# Fitting a nanobody to a helical patch of mixed chemistry

How does a binder cover a nonpolar surface without stranding the charges beside it? That was the problem posed by a putative pterin-4-alpha-carbinolamine dehydratase from Micrococcaceae, whose helices presented alanines and leucines alongside glutamates and an arginine. Every structure and change in binding described here was computed from modelled interfaces, not measured.

The target sequence: MDDAAHPDGIHAVDPQGQDALAAAVAGLPDWRLIGDRLVASYRFRGAPPAVAFIGTVGALAEELGHHPDLDWRYNTVHLASTTHDAGGRVTGKDLALARAVSEAAQAAGAKVVTGDRSGP

The starting nanobody: EVQLVESGGGVVQPGGSLRLSCVASRIGYRLGIMAWYRQTPGNQRDWLATILRSGMSRYADSVKGRFTVSRDNAKNTVYLQMNSLRPEDTALYYCRDLKYDYWGQGTLVTVSS

Structure prediction before any mutation:
Amino acid sequence: MDDAAHPDGIHAVDPQGQDALAAAVAGLPDWRLIGDRLVASYRFRGAPPAVAFIGTVGALAEELGHHPDLDWRYNTVHLASTTHDAGGRVTGKDLALARAVSEAAQAAGAKVVTGDRSGP
Amino acid sequence: EVQLVESGGGVVQPGGSLRLSCVASRIGYRLGIMAWYRQTPGNQRDWLATILRSGMSRYADSVKGRFTVSRDNAKNTVYLQMNSLRPEDTALYYCRDLKYDYWGQGTLVTVSS
């Protein structure tokens, strides 16, 4: 569910232009902008903690009203987020999701996988 | 605009306890996914705990077992109960609404004899 109808008219701030988007993404070290999508990958010690993390991501997505693409591969979870009804671009919804997921990943002891998607 | 306001900081001896509160300045604003951070001079803010509206919460390893985040949605308030305080817990403590990326001004906690 999109929180566009917040009681006082407040919603997640959308980046305005390429520079604002780059600045917002710089504040999210786990995430990279690939095309029109925010992407991050997290590696766990095994499949059970990866599955638990997926459950946490689901709870966050439900609360925020915004859901990522998710690809689970054994001990690794790959996430991609874009706003389809905004023409497939990154908006404040994607940034809010990425912030919440990053903190959940840290709490779960995940290793951030940067630029390397092949296993160990 | 919306301002988050922390309170409950102060000076306490090692082993003591404090309870921090976080509220929003605007009537009608509902706190979303809320997190607590702390900061010492010259360092980045350290994440401590996050709590969803449902009450589901997660903690940094450094504070697990000593700190508890909680919320009262009817009062639109989030709390951080800090027990067994140590001198290393001395910091400025902030709350943050993760959805909108709003921060409070911070409340100072000093743990010293």

Numbering runs sequentially along each chain, without an antibody scheme. In the starting model, the binder's CDR2 loop lay against target T56, A59, L60 and E63, its framework met target E103, and CDR1 and CDR3 reached the target's N-terminal segment. Each candidate carried three substitutions in the parent sequence, the best binder up to that point.

## G to E at position 28, I to K at 33, R to N at 58

Binder G28 grazed target H6, I33 rested on target E63 and L64, and R58 hydrogen-bonded to target T56 while touching A104 and A107. Predicted affinity was far lower. No reliable pose emerged, though a charge at position 33 may have suited the neighboring target leucine poorly.

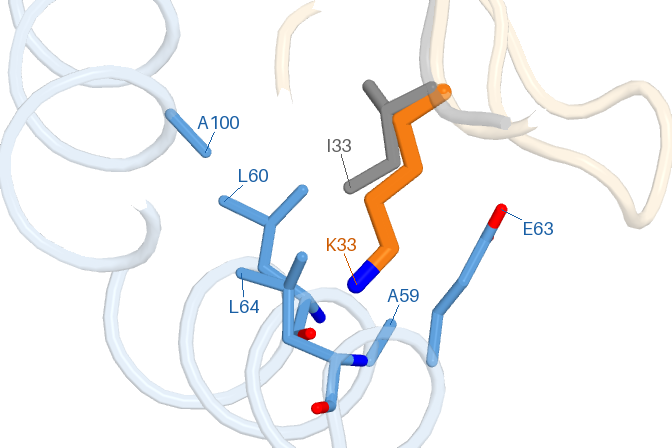
I to K at position 33 is overlaid on the parent pose near target E63 and L64, with the old side chain gray, the new one orange and target residues blue. These views use one predicted model apiece and draw its polar contacts as dashes; the description keeps to bonds found in a majority of the models.

## M to L at position 56, L to F at 98, Y to R at 100

Binder M56 touched target A59, L98 met target R99 and E103, and Y100 lay across target H6, I10, H11 and A12. The set was computed to be strongly unfavorable. The model could not place this candidate with confidence, so the cause stayed unclear.

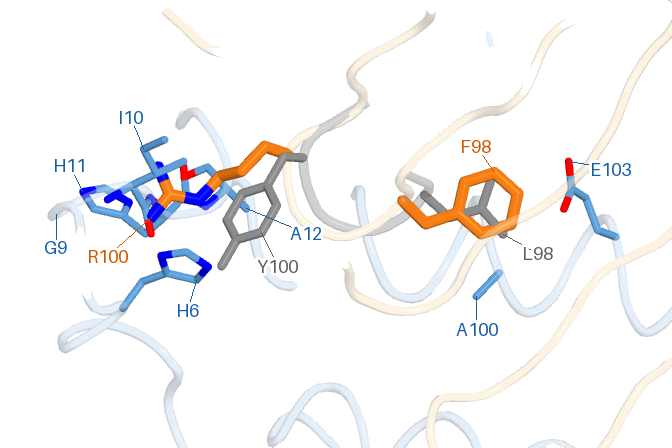
L to F at position 98 and Y to R at 100 are overlaid on the parent pose near target I10, H11 and E103.

## R to S at position 30, L to V at 52, Y to S at 59

Binder L52 sat against target A59, L60 and E63, whereas binder R30 only brushed target H6 and Y59 had no lasting contact. These changes were predicted to weaken binding greatly. The pose was uncertain, but valine may have been too short to replace leucine.

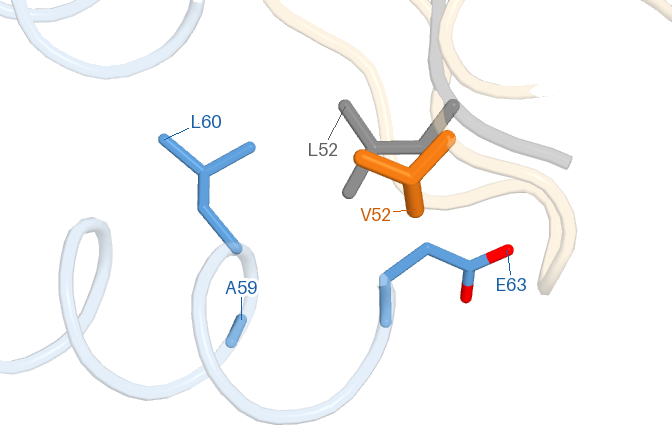
L to V at position 52 is shown with target A59, L60 and E63.

## L to I at position 52, Y to R at 59, Y to F at 100

Binder L52 covered that same patch, Y59 was free, and Y100 hydrogen-bonded to the backbone of target I10. This candidate had much lower predicted affinity. Without a dependable structure, no single substitution could be blamed.

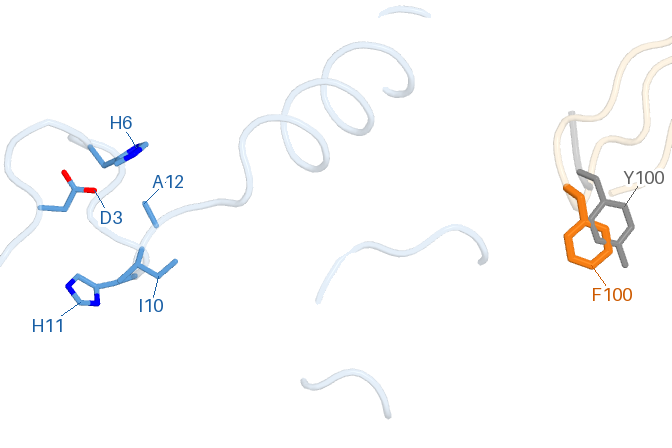
Y to F at position 100 is shown with target H6, I10, H11 and A12.

## G to S at position 32, S to T at 57, Y to F at 100

Binder G32 skimmed target E63, S57 had no steady partner, and Y100 held the target's N-terminal segment. The combination was computed to be favorable and became the parent sequence.

Binder F100 still covered target I10, H11 and A12, but lost H6 and the hydrogen bond. Binder S32 and T57 added no contacts, leaving the gain unexplained. Since phenylalanine was tolerated here, the previous loss probably involved position 52 or 59.

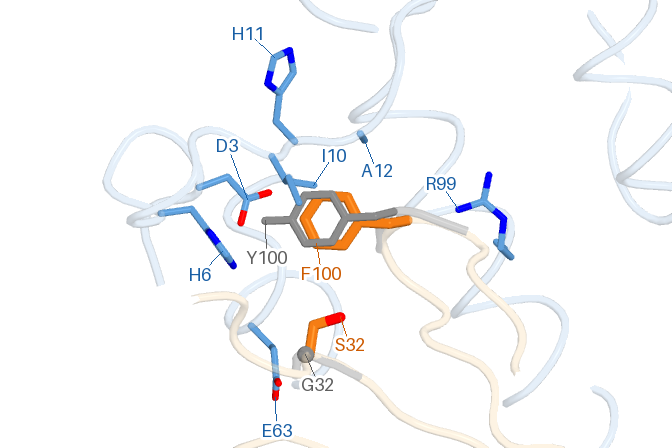
Y to F at position 100 and G to S at 32 are shown with target I10, H11, A12 and E63.

## G to P at position 28, R to Q at 53, R to S at 96

Binder G28 brushed target D8, and R53 made a backbone hydrogen bond to target E63. Binder R96 formed a salt bridge with target E103, close to the like charge of target R99. Binding was predicted to weaken sharply, and no trustworthy pose remained. Losing the salt bridge may have outweighed any relief from repulsion.

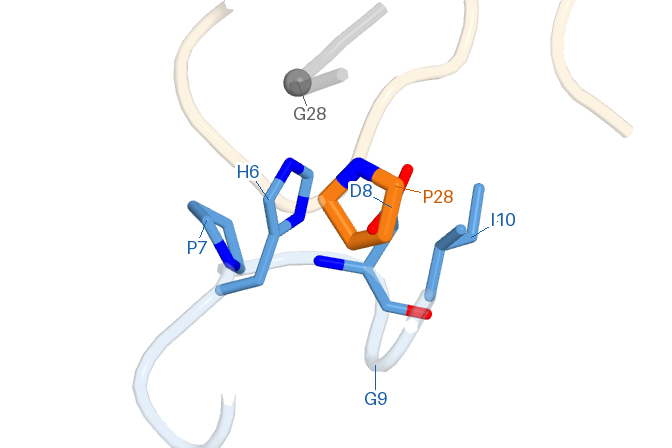
G to P at position 28 is overlaid on the parent pose near target H6, D8 and I10.

## G to M at position 28, R to L at 30, L to Y at 52

Binder G28 and R30 made glancing contact with target D8 and H6, respectively, while L52 nestled against the target helix. Predicted affinity fell far below the parent's. The complex was unresolved, though tyrosine may have been too bulky for leucine's place.

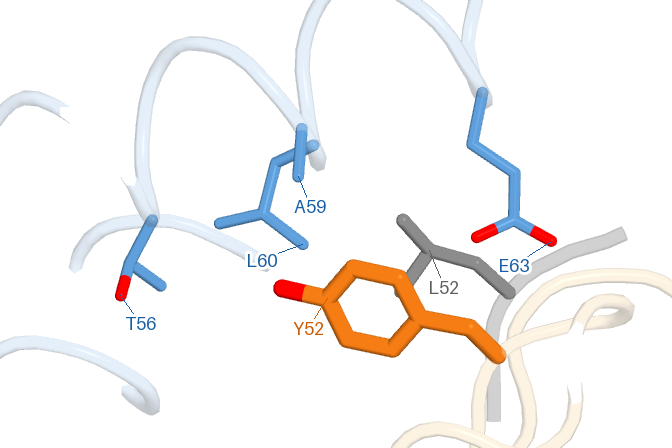
L to Y at position 52 is shown with target T56, A59, L60 and E63.

## Y to F at position 29, L to M at 52, R to H at 53

Binder Y29 leaned on target I10, and binder L52 and R53 both engaged target E63. The result was computed to be unfavorable. The nanobody adopted a different pose, with its M52 on target D19 and A23, its H53 hydrogen-bonded to D19, and its F29 without a steady contact. The move suggested that the original CDR2 residues helped select the site.

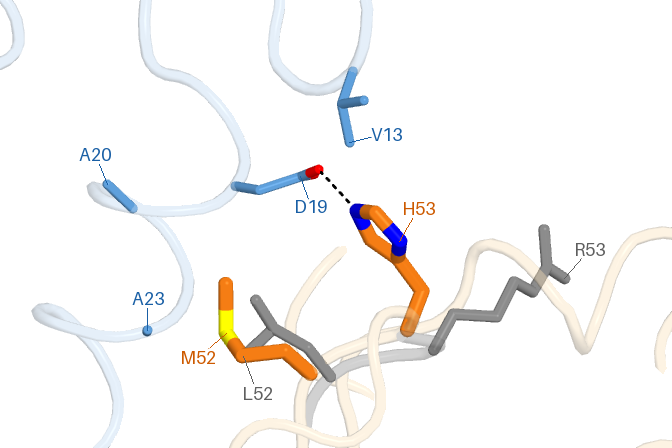
L to M at position 52 and R to H at 53 are shown near target D19 and A23, with the parent overlaid on the candidate's pose.

## R to L at position 58, F to N at 100, D to G at 101

Binder R58 hydrogen-bonded to target T56 and touched A107, F100 covered target I10 through A12, and D101 lay against target R99. These substitutions were predicted to strengthen binding and were carried forward.

The pose shifted, and binder L58 settled on target T56, A104 and A107. Binder N100 and G101 only grazed target R99, and binder K99 lost its salt bridge to target D3. Leucine plausibly suited the methyl-rich patch better than arginine, although its effect was not isolated.

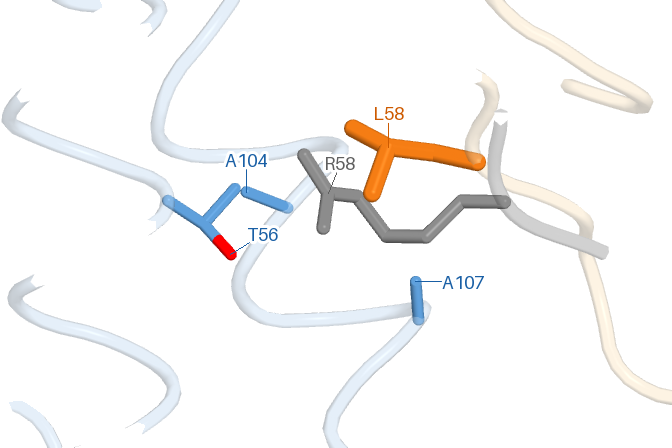
R to L at position 58 is shown with target T56, A104 and A107.

## I to F at position 33, L to F at 52, R to H at 53

Binder I33, L52 and R53 all converged on target E63, with I33 also touching target L64. Predicted affinity was much lower than for the new parent sequence. No convincing pose was found, perhaps because the added rings crowded a snug junction.

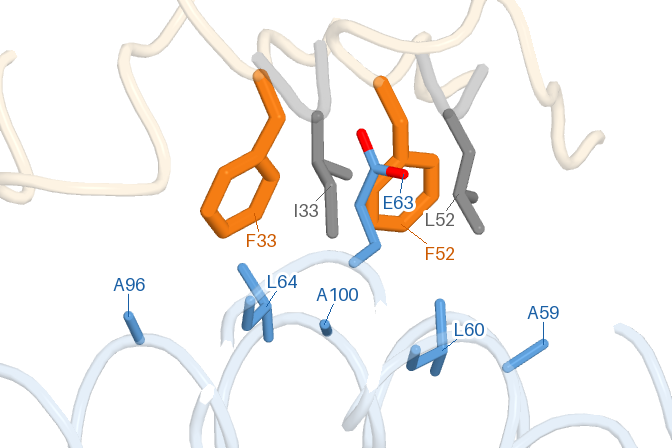
L to F at position 52 and I to F at 33 are shown with target A59, L60, E63 and L64.

## A to R at position 35, R to K at 53, L to F at 58

Binder A35 scarcely reached target E103, R53 bonded to target E63, and L58 covered target T56, A104 and A107. The computed effect was strongly unfavorable.

In a shifted pose, binder R35 gained a salt bridge to target E103, K53 kept the backbone bond, F58 added target L60, and binder K64 bonded to the backbone of target A107. However, binder L98 lost its hydrogen bond to target R99, and binder K99 left target L64. The larger side chains may have gained their contacts by displacing CDR3.

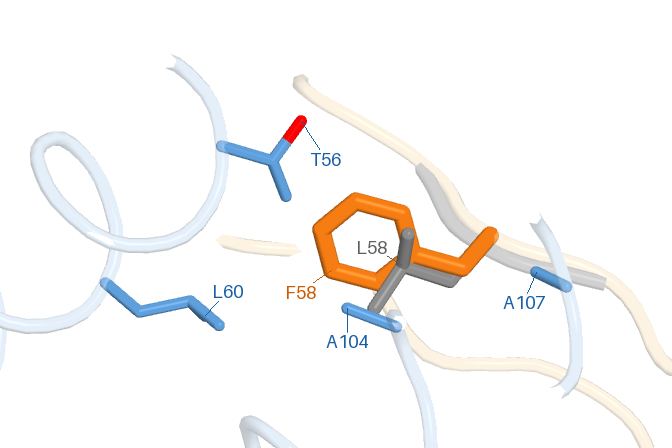
L to F at position 58 is shown near target T56, L60, A104 and A107, with the parent overlaid on the candidate's pose.

## A to R at position 35, T to R at 50, L to I at 58

Binder T50 hydrogen-bonded to target E103, with A35 nearby, while binder L58 occupied the methyl-rich patch. This set was predicted to weaken binding severely. The model gave no firm pose. Two arginines may have been too large to fit around the glutamate, despite their complementary charge.

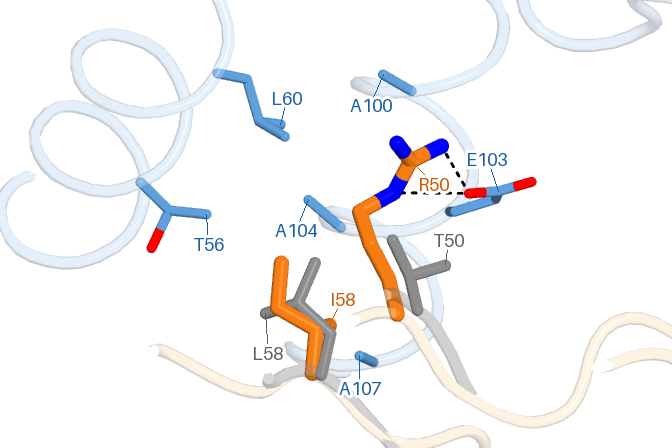
L to I at position 58 and T to R at 50 are shown with target T56, E103, A104 and A107.

## L to K at position 52, R to K at 53, L to K at 98

Binder L52 and R53 met target E63, while binder L98 touched target A100 and E103 and bonded through its backbone to target R99. Predicted affinity dropped steeply. No pose was dependable, but burying lysine's charge against target A59 and L60 would probably have been costly.

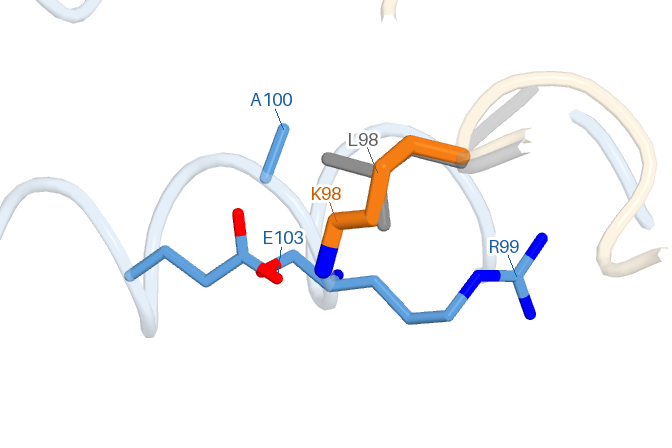
L to K at position 98 is overlaid on the parent pose near target R99, A100 and E103.

## L to W at position 52, Y to V at 59, R to E at 96

Binder L52 rested on target A59, L60 and E63, Y59 brushed target A107, and R96 sat near target R99. The candidate was computed to be highly unfavorable and could not be placed reliably. Any benefit from reversing the charge may have been overwhelmed by tryptophan's bulk.

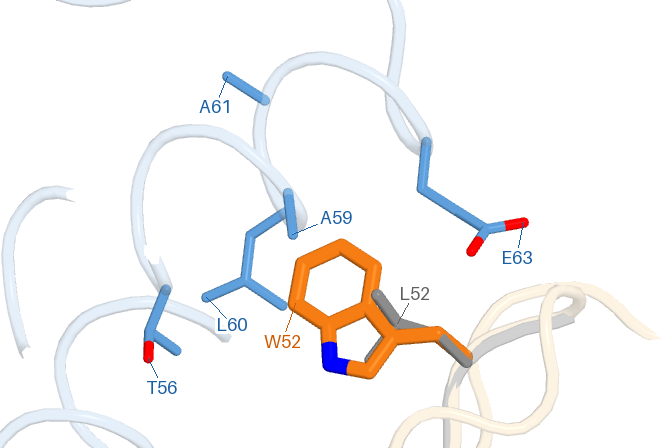
L to W at position 52 is shown with target T56, A59, L60 and E63.

## I to V at position 33, L to I at 58, L to R at 98

Binder I33 touched target E63 and L64, L58 covered target T56, A104 and A107, and L98 met target R99, A100 and E103. Predicted affinity was essentially unchanged, so the parent sequence stayed.

The pose shifted, with binder V33 keeping the same partners and I58 trading target A107 for L60. Binder R98 formed a salt bridge with target E103 but approached the positive target R99. Binder S54 and R96 gained bonds to target E63 and D8, respectively, while binder T50 lost its bond to E103. Gains and losses appeared to cancel.

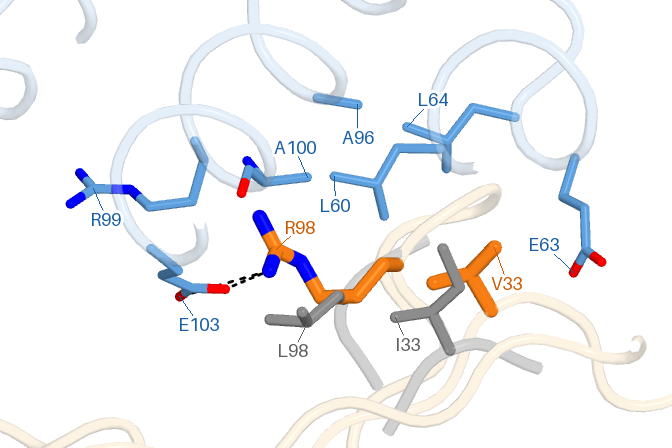
L to R at position 98 and I to V at 33 are shown with target E63, L64, R99 and E103.

## A to K at position 35, T to V at 50, K to L at 99

Binder A35 lay near target E103, T50 hydrogen-bonded to it, and binder K99 rested on target L64. The substitutions were predicted to weaken binding greatly, leaving no credible pose. Valine lacked threonine's hydroxyl, and lysine may have crowded position 35.

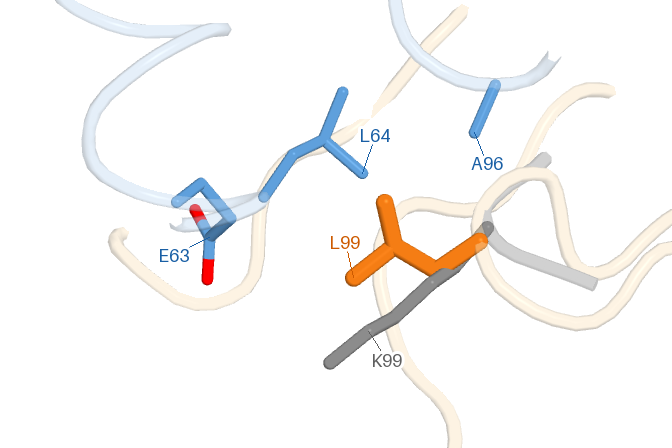
K to L at position 99 is overlaid on the parent pose near target E63, L64 and A96.

## What the predictions favored

The best design overall: EVQLVESGGGVVQPGGSLRLSCVASRIGYRLSIMAWYRQTPGNQRDWLATILRSGMTLYADSVKGRFTVSRDNAKNTVYLQMNSLRPEDTALYYCRDLKNGYWGQGTLVTVSS

It carried G to S at position 32, S to T at 57, R to L at 58, Y to N at 100 (by way of F) and D to G at 101. Its predicted affinity was far higher than the starting nanobody's, with moderate confidence in the modelled interface.

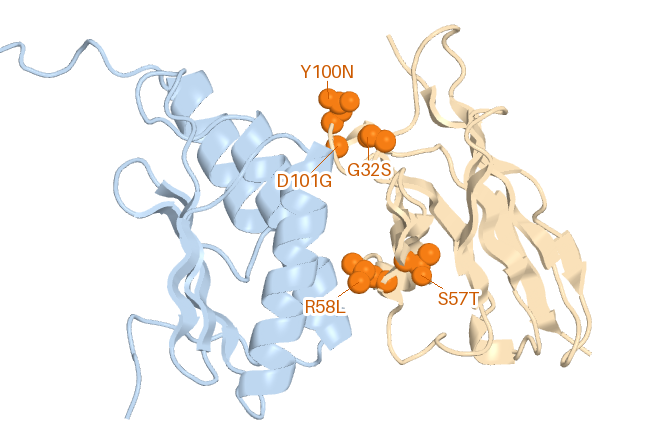
The whole final complex is shown with the target pale blue, the binder pale orange and side chains that differ from the start as orange spheres.

Because substitutions came in groups, the preferences at single positions remained inferences. The predictions favored medium-sized aliphatic side chains on the helices: binder L52 on target A59 and L60, binder L58 on target T56, A104 and A107, and binder I33 beside target L64. Binder V33 and I58 were tolerated in one combination, but every candidate that replaced L52 fared worse.

Around that core, the favored binder offered target E103 neutral hydrogen-bond donors from Y37, W47 and T50. It kept backbone bonds from its R53 to target E63 and from its L98 to target R99, and retained its own R96 and K99. Contacts with the target's N-terminal segment appeared dispensable.

The predictions argued against aromatic rings at binder positions 33, 52 and 58, lysine at 33 or 52, and long positive side chains at 35 or 50, even with a target glutamate within reach.